Shaping an antibody Fv against a DUF1059 domain-containing protein

The bacterial target: MSYARFTAESDVYVYASAAGGIECCRCRFIADNQGPARSNAVMVDEDEMIAHLEKHRRAGHRVPDNAFEQLRADRDARARGA

The starting Fv: VH: QVQLVQSGAEVKKPGSSVKVSCKASGGTLSNIFISWVRQAPGQGLEWMGWIMPSDRFTNYAQKFQGRVIITADESSNTAYMELNSLKSEDTAVYYCAKLAGLQLPFPYRRKQHDIDIWGQGTMVTVSS VL: DIVLTQTPLSLPVSLGDQASISCRSSQSFLLRYGRGSLHWYLQKPGQSPKLLIYKVSNRASGVPDRFSGSGSGTDFTLKISRVEAEDLGVYFCSQILPGHELTFGAGTKLELK

The predicted pose of the binder on its target:
């Protein structure tokens, strides 16, 4: 599952990375490059990704509310597991 | 559980194209990454790319960018890998796989049974 | 680019021997994000690769406890405490990278002396 996918309501594609961290795929803030690793913005945790997605919204990009809701839920669940 | 069944072996001439199918049974392709990996005879494993079938979002290895097209058809529960401009060094077994490490659950709220599922492989031979 | 270097490339053993296989990742950038993404596969002749160890040290379902994985940072090890005939084949390490790119080591062939 992803926190967001490219749809009519979303300009971002965001998932918890199996490589570690959370990825914003083909992020609009990254210059064109030659592979997925070079076109993705990687955040270390949910709070960093929330701040990153707020930056997208300030830039006029669509980010679904559900992406923020799911990131906050995962952050809170991780904190309870600690 | 999902099984992945691939199309049969193919013999191709240089300069042609091949399209390998990967049909899921016992489950759906939705919301899982389907990866394509090849192995030349006597050689190691080489990642080619993946697709998320529900939205058809793809990522390709740089080596294959411009030559590979990975697609999926949710209605037939089948993913496809097409490799163009074939050369003799493209002779390999081509695998599709659902790799356990690539599941994208919400990592702290959902526990899912996560296992690797590999297709049986498709031998593609490119010879003049 | 990220390279996984396996050593040795060939490991002759007798049944009952202890075996140890090394995998080293070249990428310092990935150290911050690639933690826990290292996997081990066994491929027997004519078969698809089978997941053996995931996330450095977790045995996949049905894998005997004579297999263990360890490591951190860029250095990882697969150990077999007592080699059995069914363990013969080629072992690959694999690392998942940002963008869910996959890289594989060149393989280590575990074979009888």

The site spans the target's N-terminus, the strands around Tyr15 and Val42, and a helix carrying Asp74. Heavy CDR-H2 meets target Arg5 and Tyr13, CDR-H3 reaches Met1 and the helix, and the light chain sits by Ala18 and Val44. Numbering is sequential along each chain.

All structures and outcomes here are model predictions, and experiments might show otherwise. Each round is compared with the reference, the best design so far.

We begin with heavy D55S + light G99N, which ranks far worse. Heavy Asp55 had a salt bridge to target Arg5 and a hydrogen bond to Tyr13, while light Gly99 bonded to Glu23 through its backbone. Serine cannot supply that charge, but with no reliable pose we cannot apportion blame.

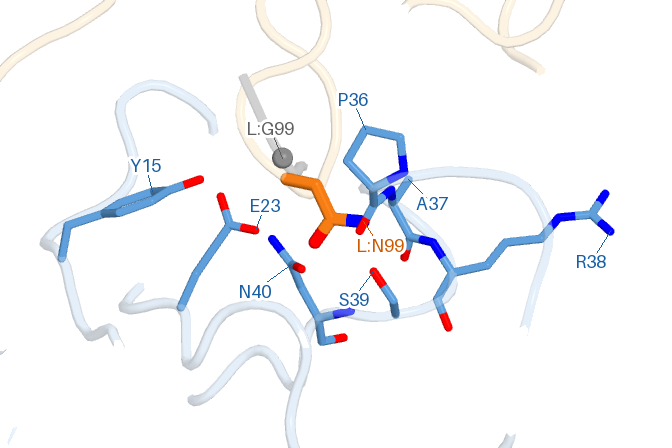
Light G99N laid onto the earlier pose near target Tyr15 and Glu23, with the old side chain gray, the new orange and the target blue. Throughout, dashed lines are the polar contacts of just the one model drawn; the text follows the consensus of the predictions, so the two can differ.

Heavy N59L + Y108R also scores far below the reference, and its pose is uncertain. Heavy Asn59 had no lasting contact, whereas Tyr108 lay against target Ala77 and Arg78. An arginine there might be repelled by Arg78.

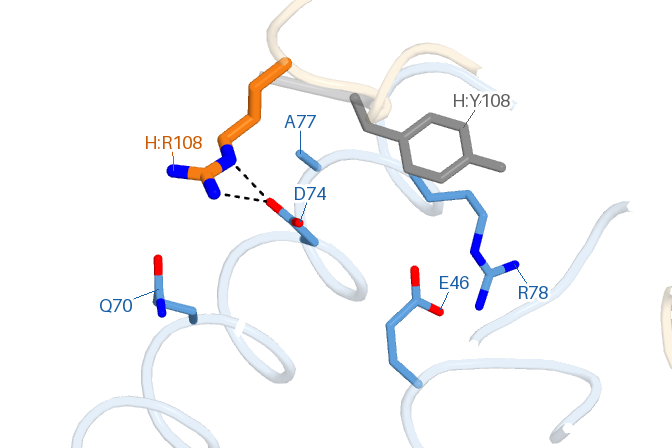
Heavy Y108R with target Asp74, Ala77 and Arg78.

With heavy F57A + L104P + light G99W, predicted affinity decreases sharply and no trustworthy pose emerges. Alanine removes the ring resting on target Phe6, Tyr13, Cys25 and Arg26. Proline may disturb heavy 104's backbone bond to Met1, and tryptophan may crowd light 99.

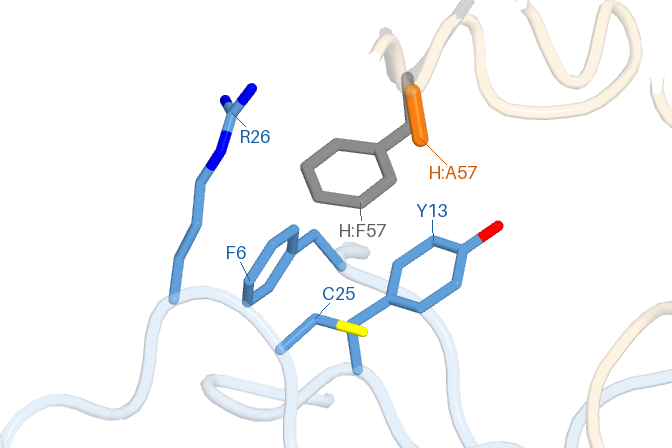
Heavy F57A laid onto the earlier pose by target Phe6, Tyr13, Cys25 and Arg26.

Heavy F106S + light E101R ranks better and becomes the reference. Heavy Phe106 covered target Met1, Tyr3 and Asp74, while serine only grazes Met1. Heavy Leu104 gains Ser2, but Tyr108 leaves the helix and Arg109 loses Gln70. Light 101 has no stable contact either way, so the contacts do not explain the gain.

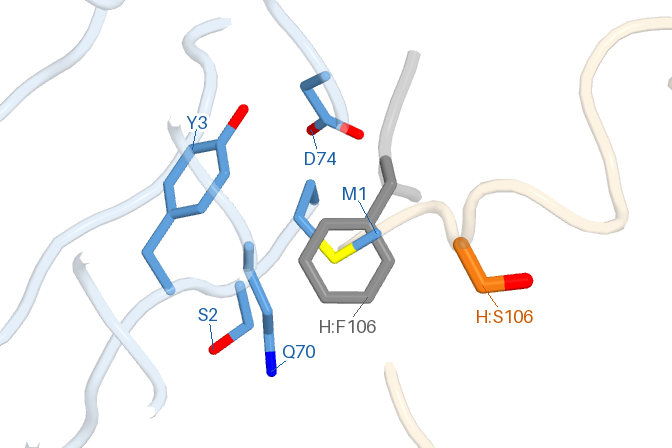
Heavy F106S with target Met1, Tyr3 and Asp74.

Next, heavy F33Y + R110S + light Y33G scores below the new reference. The pose shifts, loosening heavy 33 from target Tyr15 and bringing light Arg32 near the like-charged Arg78. Light Gly33 gives up the tyrosine's packing on Gly20, Gly21 and Val44. Heavy 110 stays out of steady contact.

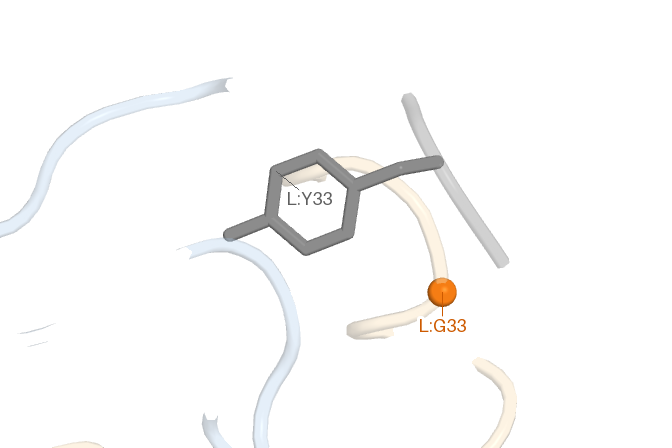
Light Y33G with the old binder laid onto the new pose, and no target residue close enough to draw.

Predicted affinity decreases for heavy F33L + S54L + light Y33F. Light Phe33 still lies on target Gly20 and Val44, but heavy Leu33 loses Tyr15, and Leu54 cannot make serine's hydrogen bond to Arg5. Those heavy-chain losses are the likelier cost.

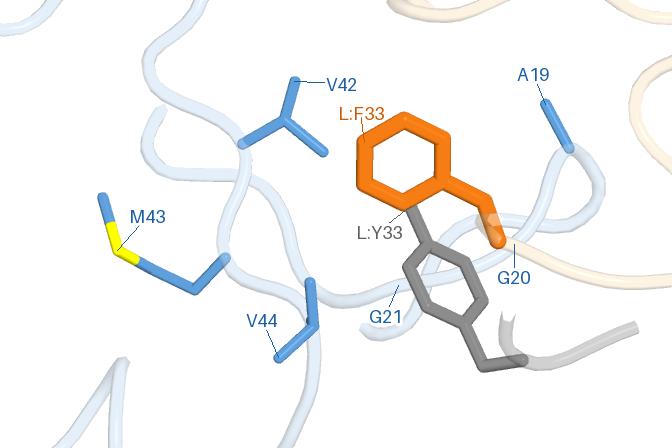
Light Y33F with target Gly20, Val42 and Val44.

Heavy F57G + L102F + light L31D ranks far worse, with no dependable pose. Glycine strips heavy 57 of its packing, heavy 102 grows near target Ala18, and light 31 becomes charged where it touched Ala19. As with alanine, emptying position 57 is a suspect, though never tested alone.

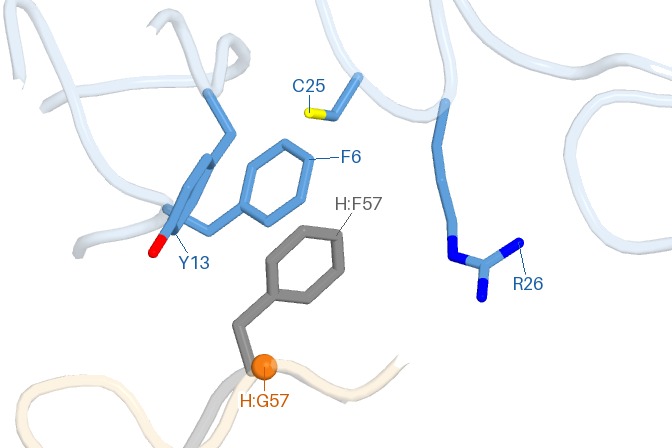
Heavy F57G laid onto the earlier pose by target Phe6, Tyr13, Cys25 and Arg26.

The round with heavy N31D + light Y33F + I96V ranks worse. Heavy Asp31 turns a hydrogen bond to target Arg5 into a salt bridge, light Phe33 adds Val42, and light Val96 adds Ala19. These seemingly favorable contacts leave the decline unexplained.

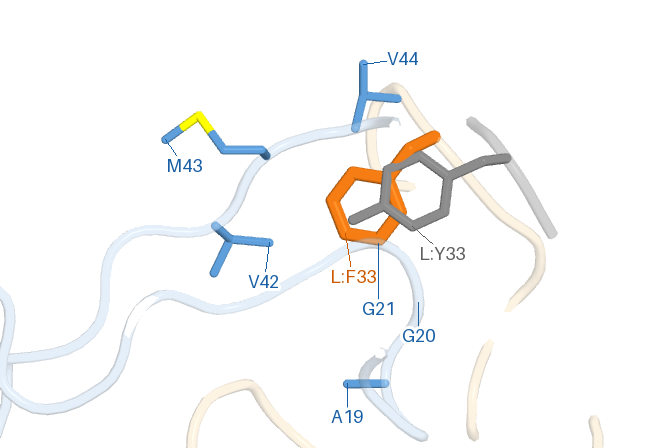
Light Y33F with target Gly20, Gly21, Val42 and Val44.

For heavy P107R + Y108R + light Y33N, predicted affinity increases, and we carry all three forward. Heavy Arg107 lies against target Met1, which proline only brushed. Light Asn33 abandons the tyrosine's packing, while light Leu31 picks up Val42. Heavy Arg108 has no steady partner, though added positive charge may suit the target's nearby acids.

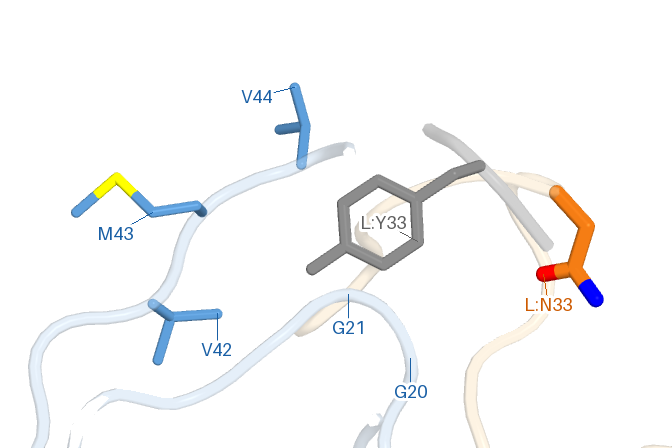
Light Y33N with target Gly20, Gly21, Val42 and Val44.

Heavy N31D + R107L scores far below this reference. Heavy Asp31 again pairs with target Arg5, and again the design does worse. Heavy Leu107 leaves Met1 and only skims Asp74 and Ala77, while Leu104 loses Ser2. Both substitutions reduce net positive charge, which may matter.

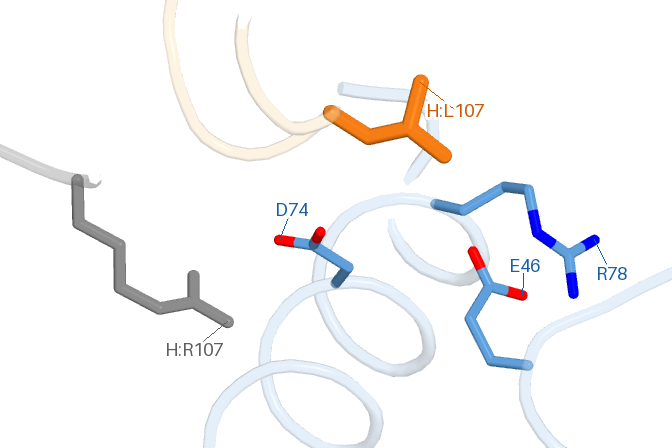
Heavy R107L near target Glu46, Asp74 and Arg78, with the old binder laid onto the new pose.

Predicted affinity decreases steeply with heavy L104T + light S37K. Heavy Leu104 packed against target Ser2, Tyr13 and Tyr15, whereas the shorter, polar threonine hardly reaches Met1. Light Lys37 trades serine's hydrogen bond to the Ala18 backbone for contact with Ala19. Either loss could be responsible.

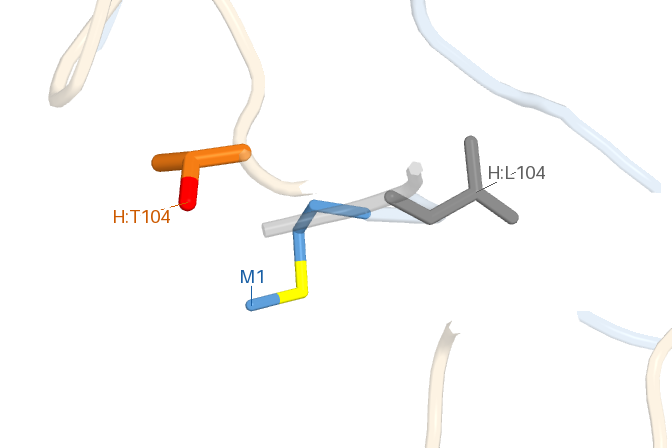
Heavy L104T near target Met1, with the old binder laid onto the new pose.

Heavy L102R + L104F + light S37V ranks far worse. Heavy Arg102 forms a salt bridge with target Glu46, but the pose moves, and heavy Phe104 rests on Met1, away from the tyrosines. Light Val37 touches Ala19 and lacks the hydroxyl to bond with Ala18.

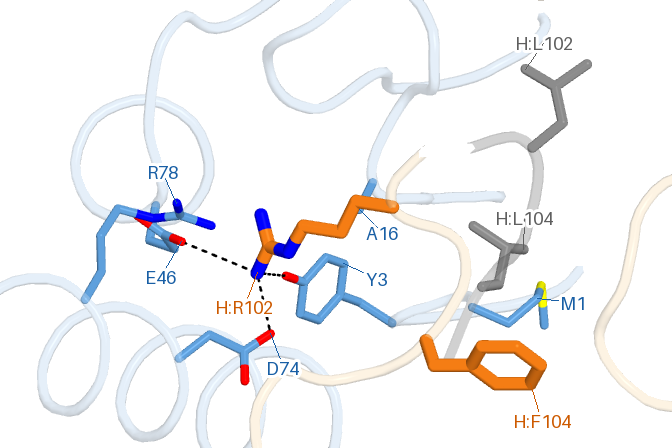
Heavy L104F + L102R near target Met1, Glu46 and Asp74, with the old binder laid onto the new pose.

Heavy F57L + L104F + P105G scores above the reference and replaces it. This time heavy Phe104 packs against target Ser2, Arg5, Tyr13 and Tyr15. Heavy Gly105 makes a backbone hydrogen bond with Ala16, and Ser106 makes one with Met1. Heavy Leu57 loses Cys25 but keeps Phe6, Tyr13 and Arg26. Replacing rigid proline plausibly lets the loop seat the new ring, so the same phenylalanine can fare differently with different neighbors.

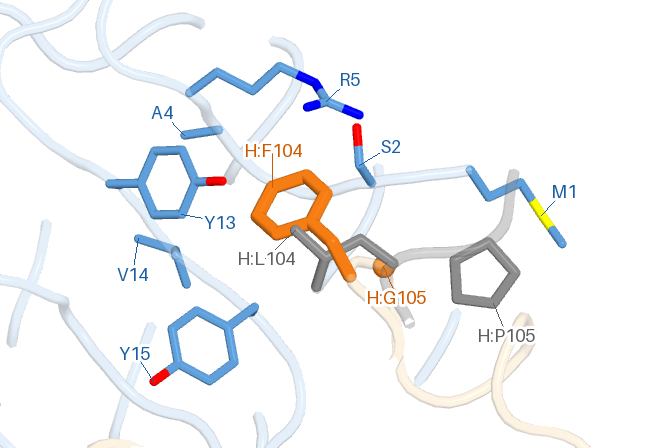
Heavy L104F + P105G with target Ser2, Arg5, Tyr13 and Tyr15.

With heavy D55V + R107Y, predicted affinity decreases greatly. Heavy Val55 forfeits the salt bridge to target Arg5 and the hydrogen bond to Tyr13. In the current reference, heavy Arg107 lies on Ala16 and Ile22 and pairs with Glu46. Tyrosine keeps that packing but loses the pairing, so both substitutions sacrifice a charge partner.

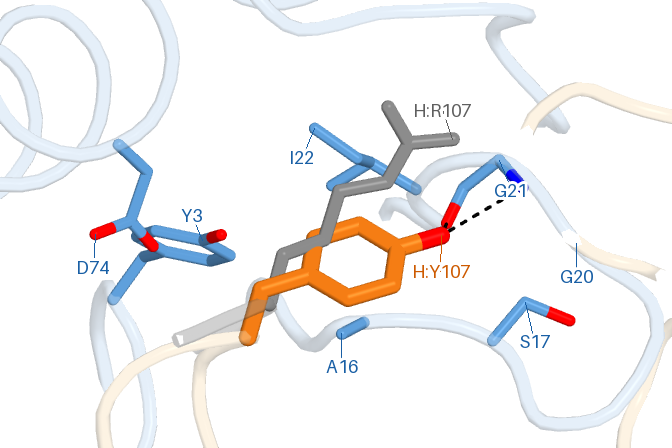
Heavy R107Y with target Tyr3, Ala16, Gly21 and Ile22.

Heavy L57Q + G105N + R108L ranks worse. Heavy Gln57 lets go of target Arg26, and the backbone bonds from heavy 105 to Ala16 and 106 to Met1 disappear, perhaps because the loop needs glycine's flexibility. Heavy Arg108, by now bonded to Gln70 and paired with Asp74, gives way to a leucine with no lasting contact.

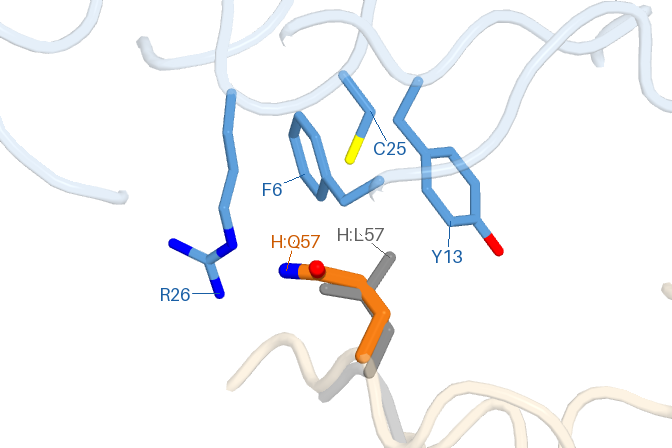
Heavy L57Q with target Phe6, Tyr13, Cys25 and Arg26.

Heavy R108E + light S37D scores far below the reference. Heavy Glu108 loses the helix, probably repelled by target Asp74, and Arg107 loses its backbone bond to that residue. Light 37 remains peripheral, making the charge reversal the likelier cause.

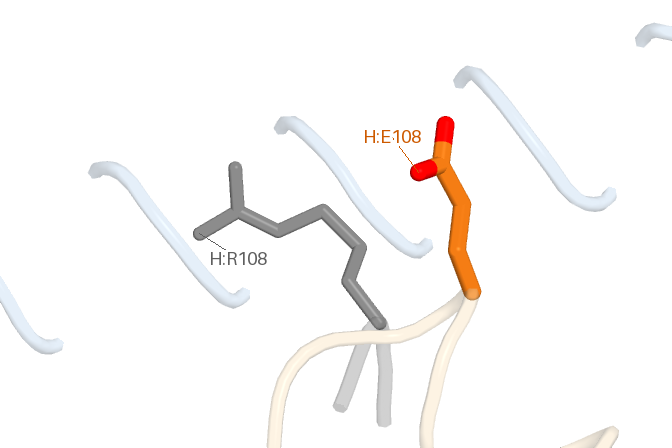
Heavy R108E with the old binder laid onto the new pose, and no target residue close enough to draw.

For heavy L57F + S106P + R108Y, predicted affinity decreases substantially. Heavy Phe57 regains target Cys25, but Pro106, lacking an amide hydrogen, loses the backbone bond to Met1. Heavy Gly105 switches from Ala16 to Met1. Heavy Tyr108 touches Ala73 and Asp74 without arginine's salt bridge or its bond to Gln70.

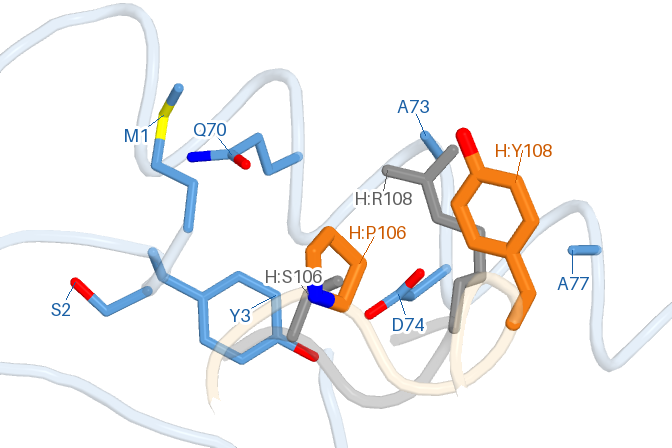
Heavy R108Y + S106P with target Met1, Tyr3, Gln70 and Asp74.

The best design combines heavy F57L + L104F + P105G + F106S + P107R + Y108R with light Y33N + E101R. It ranks far better than the start, and its predicted interface is confident.

Its sequence: VH: QVQLVQSGAEVKKPGSSVKVSCKASGGTLSNIFISWVRQAPGQGLEWMGWIMPSDRLTNYAQKFQGRVIITADESSNTAYMELNSLKSEDTAVYYCAKLAGLQFGSRRRRKQHDIDIWGQGTMVTVSS VL: DIVLTQTPLSLPVSLGDQASISCRSSQSFLLRNGRGSLHWYLQKPGQSPKLLIYKVSNRASGVPDRFSGSGSGTDFTLKISRVEAEDLGVYFCSQILPGHRLTFGAGTKLELK

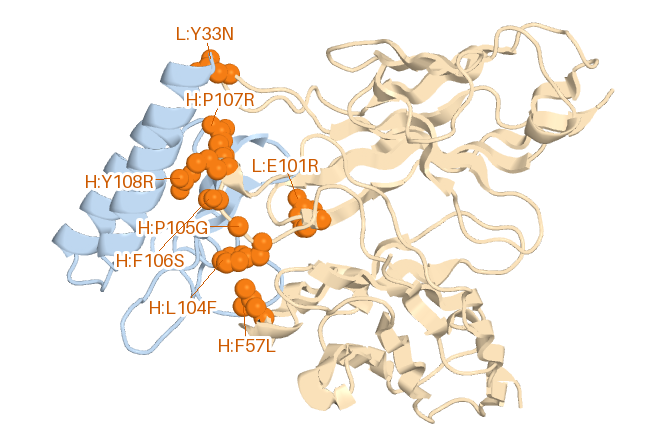
The final complex, with the target pale blue, the binder pale orange and changed side chains as orange spheres.

So what does this target want? Since substitutions came in groups, the lessons are inferences. Around target Arg5 and Tyr13, the predictions favor aspartate at heavy 55 and a sizeable hydrophobic residue at heavy 57. Against Tyr15 they favor phenylalanine at heavy 33 and 104, the latter followed by small Gly105 and Ser106, whose backbones bond to Ala16 and Met1. Target Glu46 and Asp74 are best met by arginines at heavy 107 and 108. Light Ile96, Gly99 and His100 hold the edge around Ala18 and Glu23, while light 33 can do without a ring.

The predictions disfavor stripping heavy 55 of its charge, shrinking heavy 57 to alanine or glycine, putting proline at heavy 104 to 106, and replacing the seated arginines, especially with an acid. An extra salt bridge from heavy 31 or 102 is no guarantee of a better rank.